Designing a nanobody against a Cohnella transcriptional repressor

How can a binder hold a surface that mixes acidic and neutral polar groups with only modest hydrophobic side chains? This site on a transcriptional repressor from Cohnella offers parts of two helices and their adjoining loops, where glycines leave backbone exposed. A nanobody must replace the hydrogen bonds these groups make with water while fitting closely around the nonpolar ones.

Target sequence: MDSRVHHAVDQLKSGGVRMTPQRYAILQFLMESHVHPKADDIYRALSPQYPSLSVATVYNNLKLFVDAGLVRELTYGDNSSRFDADLSDHYHAICTNCGTMVDFEHEPVREVEDAARKLTGFVVHGHRMEIYGLCPTCAKMQS

Starting nanobody: QVQLQESGGGLVQPGGSLRLSCAASGTGASLLNVGWYRQAPGKERELVASILGGNNIHYAESVEGRFTISRDNVKNTLYLQMNSLKPEDTAMYYCRDFSSRSWGQGTQVTVSS

In silico complex, binder last:
């Protein structure tokens, strides 16, 4: 079914992490989600099934998943974090007028990583890129 | 494919120290989720220490306080500093990349007087 969930769980277990039902549920929720939930959204979705679950527990698990590279943390100008378990190669386009964000799939633009490596000397582990412009609706209003 | 090569094992007296290294190479070798295992003769391979991401470090009870796991992201190398070595630490030591499930070939550590 979802081999990404199994692969992520295997990595955590291999590192000595005990996979409690709550931890598995949080990870599974993220892996099956097509939205970018906040920690509070995850808590509200799962707390009926896990009465002892706290927002702090959700956040601590998310922090572990992000640190281990299993989940991506997305932060924007409102200082709130959203979480995305879709690690596939995709980018975001953001409308500078209305704030609409659209995902699009593209192979990683490795040339940016190569340039960063040469210009900064970083050992590069990846990149994230956002495209800014006008969505079709806003573009029509300005033409 | 991630490739792992351990080094730094050897013969040491009780109370001594050794530093193991594990060099990672190959496409996608990031050493983000990694660990050291050991296998003594006639025993199962056991987790000794691990790093998950940047901040999540775990040690087996038998080595806590004596061993230190660390990673050099520039050299793409995983380390195990082993202090206050005991005869019970005698084993073949392996590094593992959890993401690729790759193992190194191992390096022997022998602690005897």
């Amino acid at each position: 079914m979802d081999s990404r969930v199994h692969h992520a769980v295997d990595q955590l277990k291999s590192g000595g992490v005990r996979m409690t039902p709550q931890r598995y549920a949080i990870l599974q929720f993220l892996m099956e989600s097509h939205v970018h939930p906040k920690a509070d959204d995850i808590y509200r979705a799962l707390s009926p099934q896990y009465p002892s679950l706290s927002v702090a527990t959700v956040y601590n698990n998310l922090k572990l998943f992000v640190d281990a590279g299993l989940v991506r943390e997305l932060t924007y100008g409102d200082n709130s974090s959203r979480f995305d378990a879709d690690l596939s190669d995709h980018y975001h386009a953001i409308c500078t007028n209305c704030g609409t964000m659209v995902d699009f799939e593209h192979e990683p633009v490795r040339e940016v990583e190569d340039a960063a490596r040469k210009l900064t000397g970083f050992v590069v582990h990846g990149h994230r890129m956002e495209i800014y412009g006008l969505c079709p609706t806003c573009a029509k209003m300005q033409s | 494919q991630v490739q792992l090569q351990e080094s730094g094992g050897g013969l040491v007296q009780p109370g001594g120290s050794l530093r193991l290294s594990c060099a990672a190479s190959g496409t996608g070798a990031s050493l983000l989720n990694v660990g050291w295992y050991r296998q003594a003769p006639g025993k199962e391979r056991e987790l000794v220490a691990s790093i998950l991401g940047g901040n999540n470090i775990h040690y087996a009870e038998s080595v806590e306080g004596r061993f230190t796991i660390s990673r050099d992201n520039v050299k793409n190398t995983l380390y195990l500093q082993m202090n206050s070595l005991k005869p019970e630490d005698t084993a073949m030591y392996y590094c593992r990349d959890f993401s690729s499930r790759s193992w190194g070939q191992g390096t022997q550590v022998t602690v005897s007087s």

All structures and outcomes here reflect how a structure prediction model sees the interface, and none is a laboratory measurement. Numbering is sequential along each chain and follows no antibody scheme.

At the start, the nanobody's CDR2 loop lies against target Leu12, Gly15, Leu64 and Asp67, while CDR1 reaches Gln11 and Ala68. CDR3 runs along the target helix from His7 to Gly15. Every edit is in the nanobody, and each step is compared with the baseline, the best design so far.

1. What happens when G53N adds an amide side chain to CDR2? The nanobody is far less likely to bind, by the model. Gly53 only grazes target Asp67 and Ala68, yet with asparagine there the model cannot place the binder reliably. Glycine may be needed for lack of room, or for a backbone turn that other residues adopt poorly. The baseline stays.

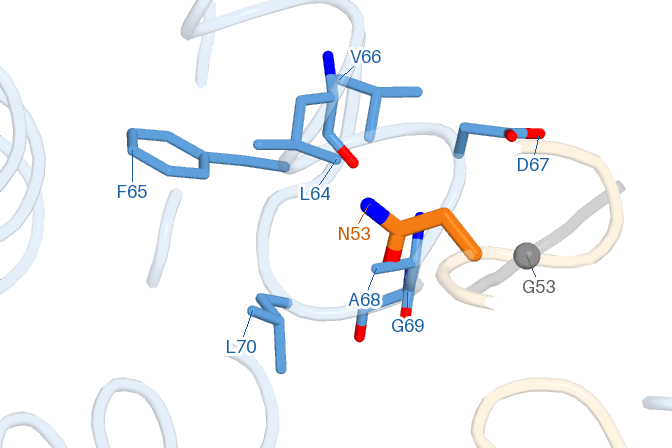
G53N overlaid on the baseline's pose near target Asp67 and Ala68, with the old side chain gray, the new one orange and target residues blue. In every panel, a dashed line is a polar contact in that particular model; a bond that most other predictions lack is treated as absent in the text.

2. How does L52I, a change of branching in CDR2, affect the design? It is predicted to be advantageous. Leu52 rests against target Leu12 and Gly15, whereas Ile52 touches Gly15, Val17 and Ala68. Branching nearer the backbone seems to suit this shallow nonpolar patch, even though binder Asn56 loses its hydrogen bond to target Asp67. L52I joins the baseline.

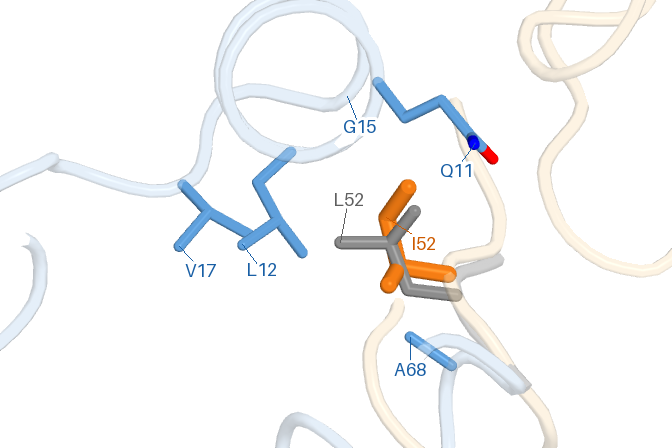
L52I beside target Leu12, Gly15, Val17 and Ala68.

3. What comes of editing all three CDRs with L32R, G54Q, S99T and R101Q? The variant is predicted to bind better. Arg32 keeps leucine's contact with target Ala68, extends to Gly69 and hydrogen-bonds to the Asp67 backbone. Thr99 retains serine's backbone bond to target His7 and also lies against Gln11, hydrogen-bonding to it. Gln101 trades a salt bridge with target Asp10 for a hydrogen bond to Ser14, while position 54 keeps its backbone bond to Asp67. The added polar contacts plausibly help, but no edit can be credited alone. All four carry forward.

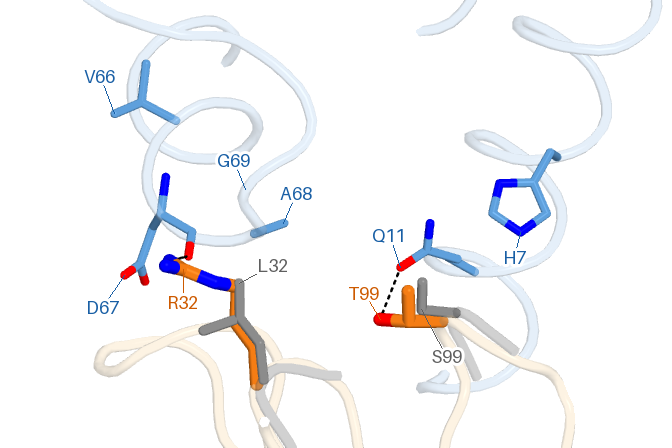
L32R and S99T with target His7, Gln11, Asp67, Ala68 and Gly69.

4. What is the effect of N33I in CDR1? It is predicted to be severely damaging. Asn33 bridges the two target helices, hydrogen-bonding to Gln11 and the Ala68 backbone, and with isoleucine no dependable complex emerges. A hydrocarbon side chain cannot make those bonds, so it probably leaves polar groups covered and unpaired. Asn33 is kept.

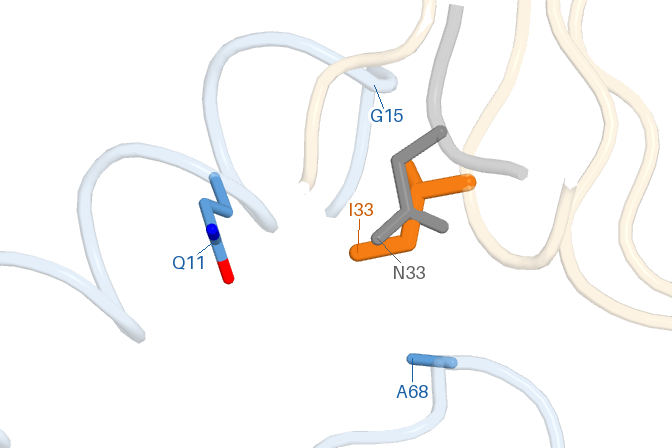
N33I among target Gln11, Gly15 and Ala68.

5. How does the nanobody fare with I52L, Q54R, N55G and F98Y? It is predicted to bind far worse, and its position on the target becomes uncertain. In the baseline, Ile52 touches target Gly15 and Ala68, Gln54 and Asn55 bond to Asp67, and Phe98 covers Gln11, Ser14 and Gly15. The edits undo the isoleucine, remove the Asn55 side chain and add a hydroxyl to a closely fitted ring. Any of these could outweigh an arginine near Asp67, and none is kept.

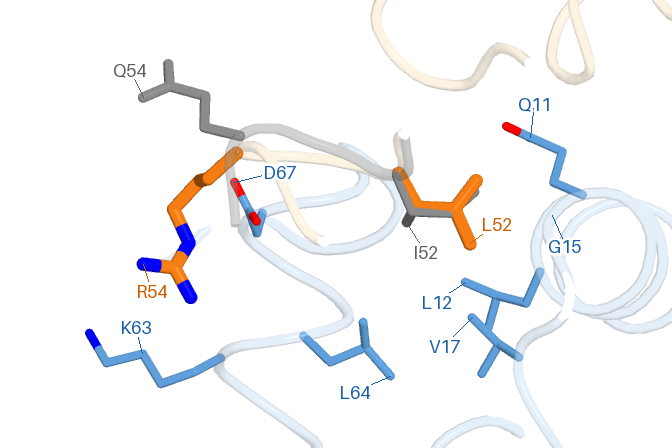
I52L and Q54R overlaid on the baseline's pose, near target Leu12, Gly15, Val17 and Asp67.

6. What do Q54N, H58A, R96Y and Q101K do together? They make binding much less likely, by the model. Asn54 meets target Asp67 with its side chain, replacing a backbone bond, and Ala58 skims Gly15 and Gly16 as histidine did. Tyr96 and Lys101 find no stable partner, giving up arginine's light touch on target Ser14 and glutamine's hydrogen bond to it. Binder Asn33 also loses its bond to Gln11, and framework Tyr37 its bond to the Ser14 backbone. The hold on this target helix seems to loosen, and the baseline stands.

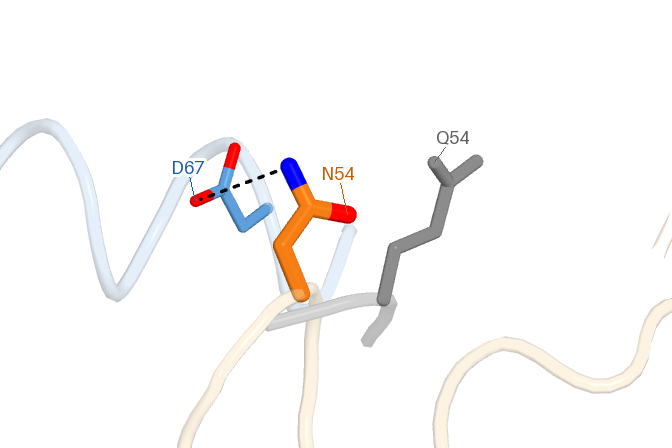
Q54N next to target Asp67.

7. What follows from N33Y, G53Y and N55H? The combination is predicted to be highly damaging, with no credible arrangement on the target. Tyrosines replace the amide linking target Gln11 to Ala68 and the glycine beside Asp67, both at positions already sensitive to single edits. Histidine replaces an asparagine bonded to Asp67, but its own effect cannot be read here. The set is dropped.

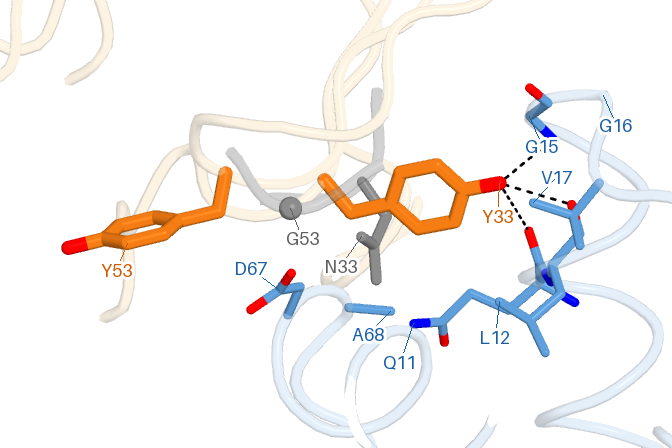
N33Y and G53Y with target Gln11, Gly15, Asp67 and Ala68.

8. Where do R32Y, I52L, N56R and H58K leave the design? It is much less likely to bind, by the model, which settles on no clear complex. The edits remove Arg32, bonded to the target's Asp67 backbone, and Asn56, which in this baseline again bonds to Asp67. They also reshape position 52 and put lysine near target Gly15 and Gly16. An acidic site does not seem to reward positive charge indiscriminately, though the cause is not isolated. Nothing carries forward.

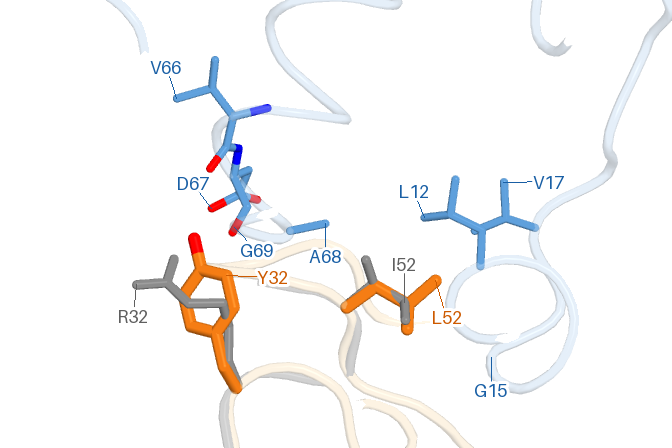
I52L and R32Y overlaid on the baseline's pose, near target Gly15, Val17, Asp67 and Ala68.

9. How do the CDR2 edits S50G, N55H and H58N play out? The nanobody is more likely to bind, by the model. Gly50 gives up serine's hydrogen bond to the target's Gly15 backbone, but Asn58 now bonds there and rests against Gly16, where histidine hardly reached. His55 keeps the backbone bond to target Asp67 while losing asparagine's side-chain contacts. Binder Leu47 leaves Gly15, and Ile52 adds target Leu12 and Val17 to its contacts. Trimming position 50 may let the loop settle closer, although the edits are tested only as a group. All three enter the baseline.

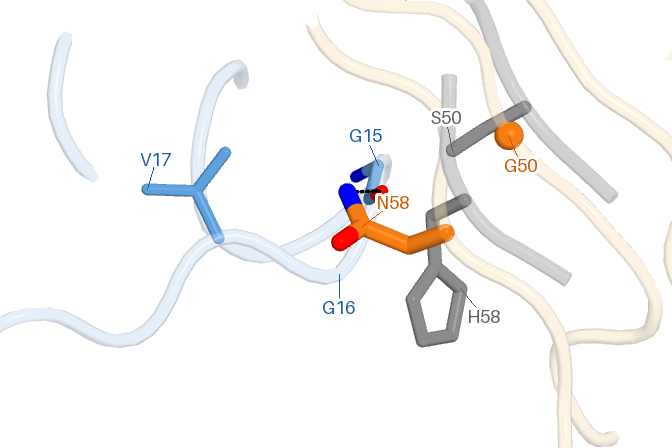
H58N and S50G beside target Gly15, Gly16 and Val17.

10. What is the result of I52M, G53V, N56M and Q101N? Predicted binding is far worse, and the model finds no convincing placement. Flexible methionines replace Ile52, fitted against target Leu12, Gly15, Val17 and Ala68, and Asn56, which lies against Leu64. The shorter amide at 101 may fall short of target Ser14. Losing Gly53 could be enough by itself, so little can be concluded about the others. The baseline is unchanged.

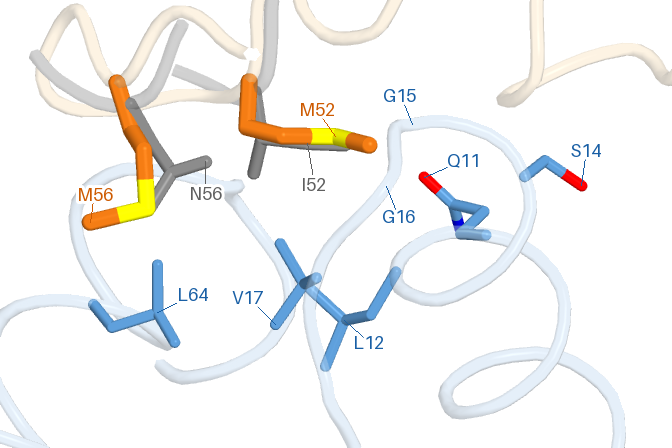
I52M and N56M overlaid on the baseline's pose, near target Leu12, Gly15, Val17 and Leu64.

11. How does the design respond to G53E, N58D, R96S and F98L? These edits are predicted to be very damaging, leaving the complex unresolved. Glutamate brings bulk and negative charge near target Asp67, and aspartate lacks the amide donor that Asn58 can offer the Gly15 backbone. Serine probably cannot reach target Ser14 as Arg96 does, while leucine offers the helix less surface than Phe98. With several plausible causes, all four are discarded.

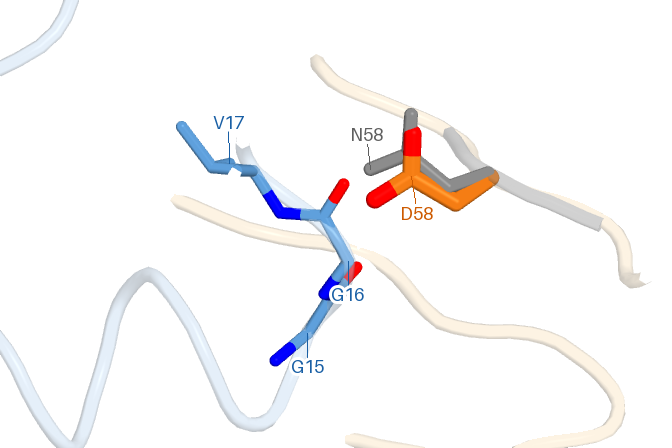
N58D overlaid on the baseline's pose, beside target Gly15, Gly16 and Val17.

12. What about G53R with the CDR3 edits F98H, T99W and Q101L? The variant is far less likely to bind, by the model, and takes up no well-defined position. Phe98 becomes smaller and more polar, a bulky ring replaces the threonine bonded to target Gln11, and leucine cannot repeat glutamine's bond to Ser14. Arginine could in principle pair with target Asp67, but it again displaces Gly53. The baseline remains.

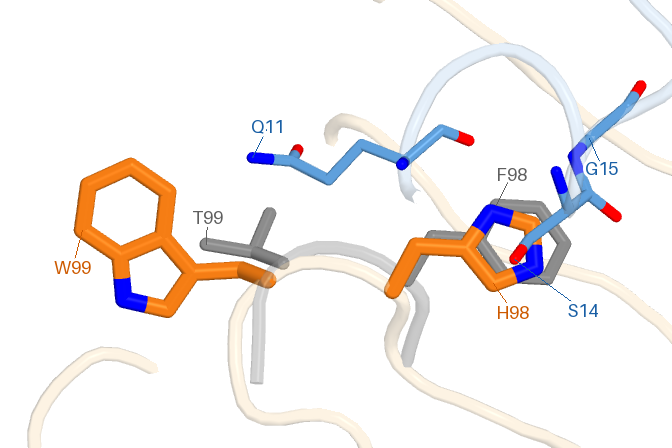
F98H and T99W overlaid on the baseline's pose, against target Gln11, Ser14 and Gly15.

13. What happens with R32Y, N58K, F98Y and Q101L? The design is predicted to bind much worse, with no trustworthy pose. Arg32, Asn58 and Gln101 hydrogen-bond to the target at the Asp67 backbone, the Gly15 backbone and Ser14, respectively. All are replaced, and the ring at 98 gains a hydroxyl. Disturbing these scattered anchors together probably costs too much, even with Gly53 and Asn33 intact. The edits are set aside.

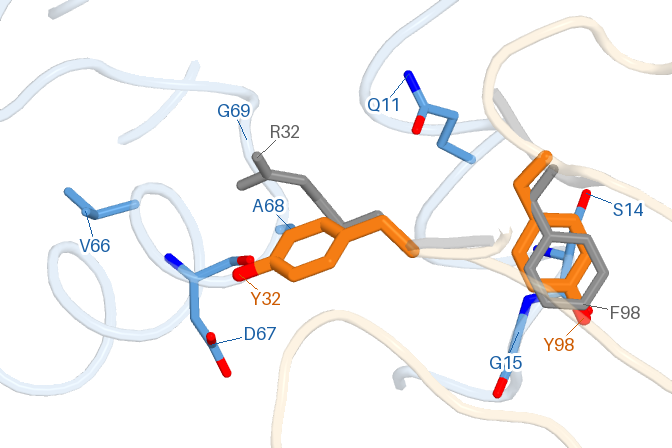
F98Y and R32Y overlaid on the baseline's pose, near target Gln11, Ser14, Asp67 and Ala68.

14. How do the small polar residues of R32N, N33S and G50S perform? They are predicted to be strongly damaging, and the model cannot dock the variant with confidence. Asparagine lacks arginine's reach toward target Asp67 and Gly69, and serine is probably too short to link Gln11 with Ala68. Ser50, present in earlier baselines, might now compete with Asn58 for target Gly15. Polarity alone appears insufficient, and the baseline holds.

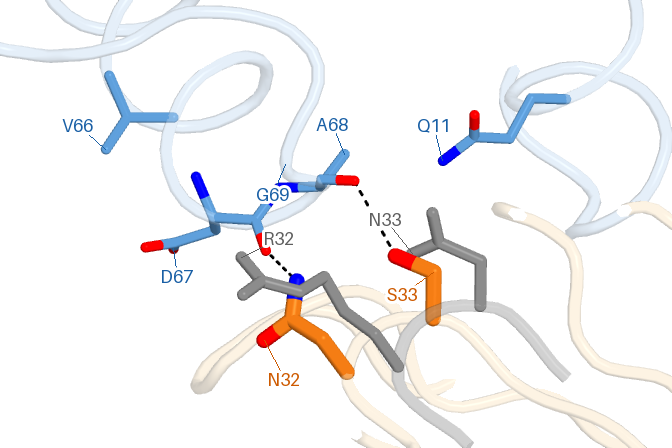
R32N and N33S with target Gln11, Asp67, Ala68 and Gly69.

15. What is the outcome of I52L, Q54A, H55N and Q101R, three of which restore starting residues? The variant is predicted to bind worse. Leu52 keeps target Leu12, Gly15 and Val17 but loses Ala68. Ala54 and Asn55 preserve the backbone bonds to target Asp67, with asparagine also lying against it. Arg101 exchanges the Ser14 hydrogen bond for the Asp10 salt bridge. The lost Ala68 contact agrees with step 2, though it need not explain the whole decline. None is adopted.

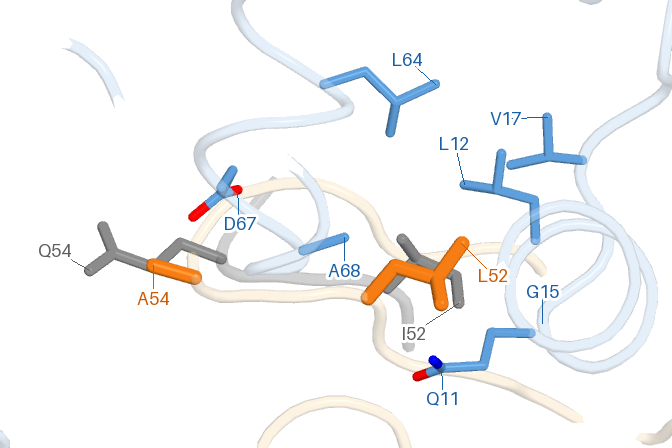
I52L and Q54A with target Leu12, Gly15, Val17, Asp67 and Ala68.

16. What do I52V, G53L and T99Q bring? Binding becomes far less likely, by the model, and no reliable pose remains. Valine keeps isoleucine's branching but has less reach across the patch around target Val17. Glutamine is longer than the threonine fitted against target Gln11. Leucine in place of Gly53 is the strongest suspect, given the earlier results there. The baseline is retained.

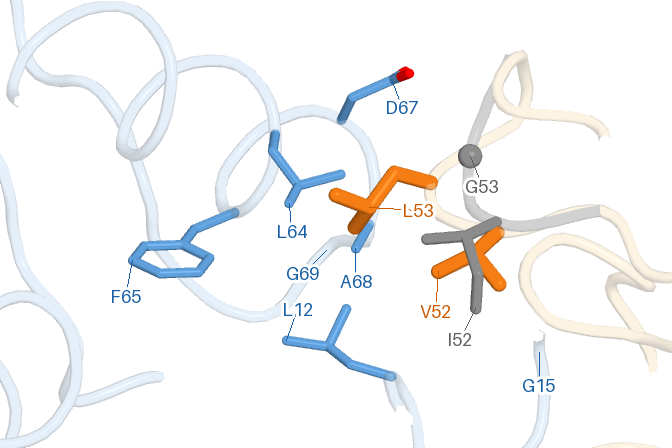
I52V and G53L overlaid on the baseline's pose, near target Leu12, Gly15, Asp67 and Ala68.

17. What does G53D do on its own? It is predicted to be severely damaging, with the binder's placement again in doubt. Aspartate replaces a glycine that just brushes target Asp67 and Ala68, so charge repulsion may contribute. However, neutral asparagine also fares badly alone, as does every combination that alters this position. Crowding or backbone strain is the likelier shared cause, and Gly53 stays.

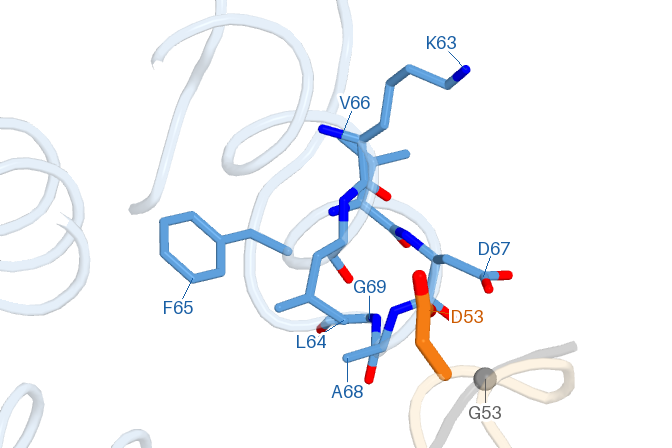
G53D overlaid on the baseline's pose, near target Leu64, Asp67 and Ala68.

The best design overall is the baseline from step 9, carrying L32R, S50G, L52I, G54Q, N55H, H58N, S99T and R101Q. It is predicted to bind far better than the starting nanobody, although confidence in its modelled interface is only moderate.

Final nanobody: QVQLQESGGGLVQPGGSLRLSCAASGTGASLRNVGWYRQAPGKERELVAGIIGQHNINYAESVEGRFTISRDNVKNTLYLQMNSLKPEDTAMYYCRDFTSQSWGQGTQVTVSS

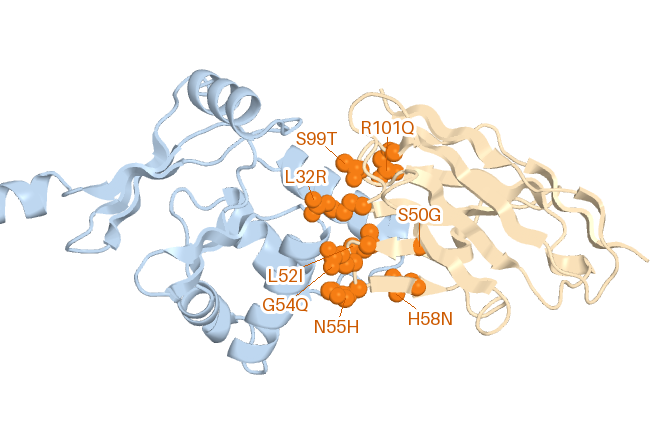
The whole final complex, with the target pale blue, the binder pale orange and side chains that differ from the start as orange spheres.

What does this target want from a binder? Single edits give the clearest evidence. The predictions favor glycine at binder position 53 and an asparagine at 33 that links target Gln11 to the Ala68 backbone. At 52 they favor isoleucine, whose branched side chain spans target Leu12, Gly15, Val17 and Ala68.

Around that core, on less direct evidence, they favor hydrogen-bonding side chains of suitable reach. Binder Arg32 meets the target's Asp67 backbone, Asn58 the Gly15 backbone and Thr99 Gln11, while Tyr37, Arg96 and Gln101 gather around Ser14. Binder Phe98 provides a nonpolar face over the helix, Asn56 rests against target Leu64, and Gly50 may leave room for Gly15. Positions 54 and 55 hold target Asp67 through their backbone, with several different side chains.

The predictions argue against any side chain at 53, a hydrophobic replacement at 33, and removing several polar anchors at once. They favor close fit and well-placed hydrogen bonds, and give no sign that a salt bridge to target Asp10 is needed.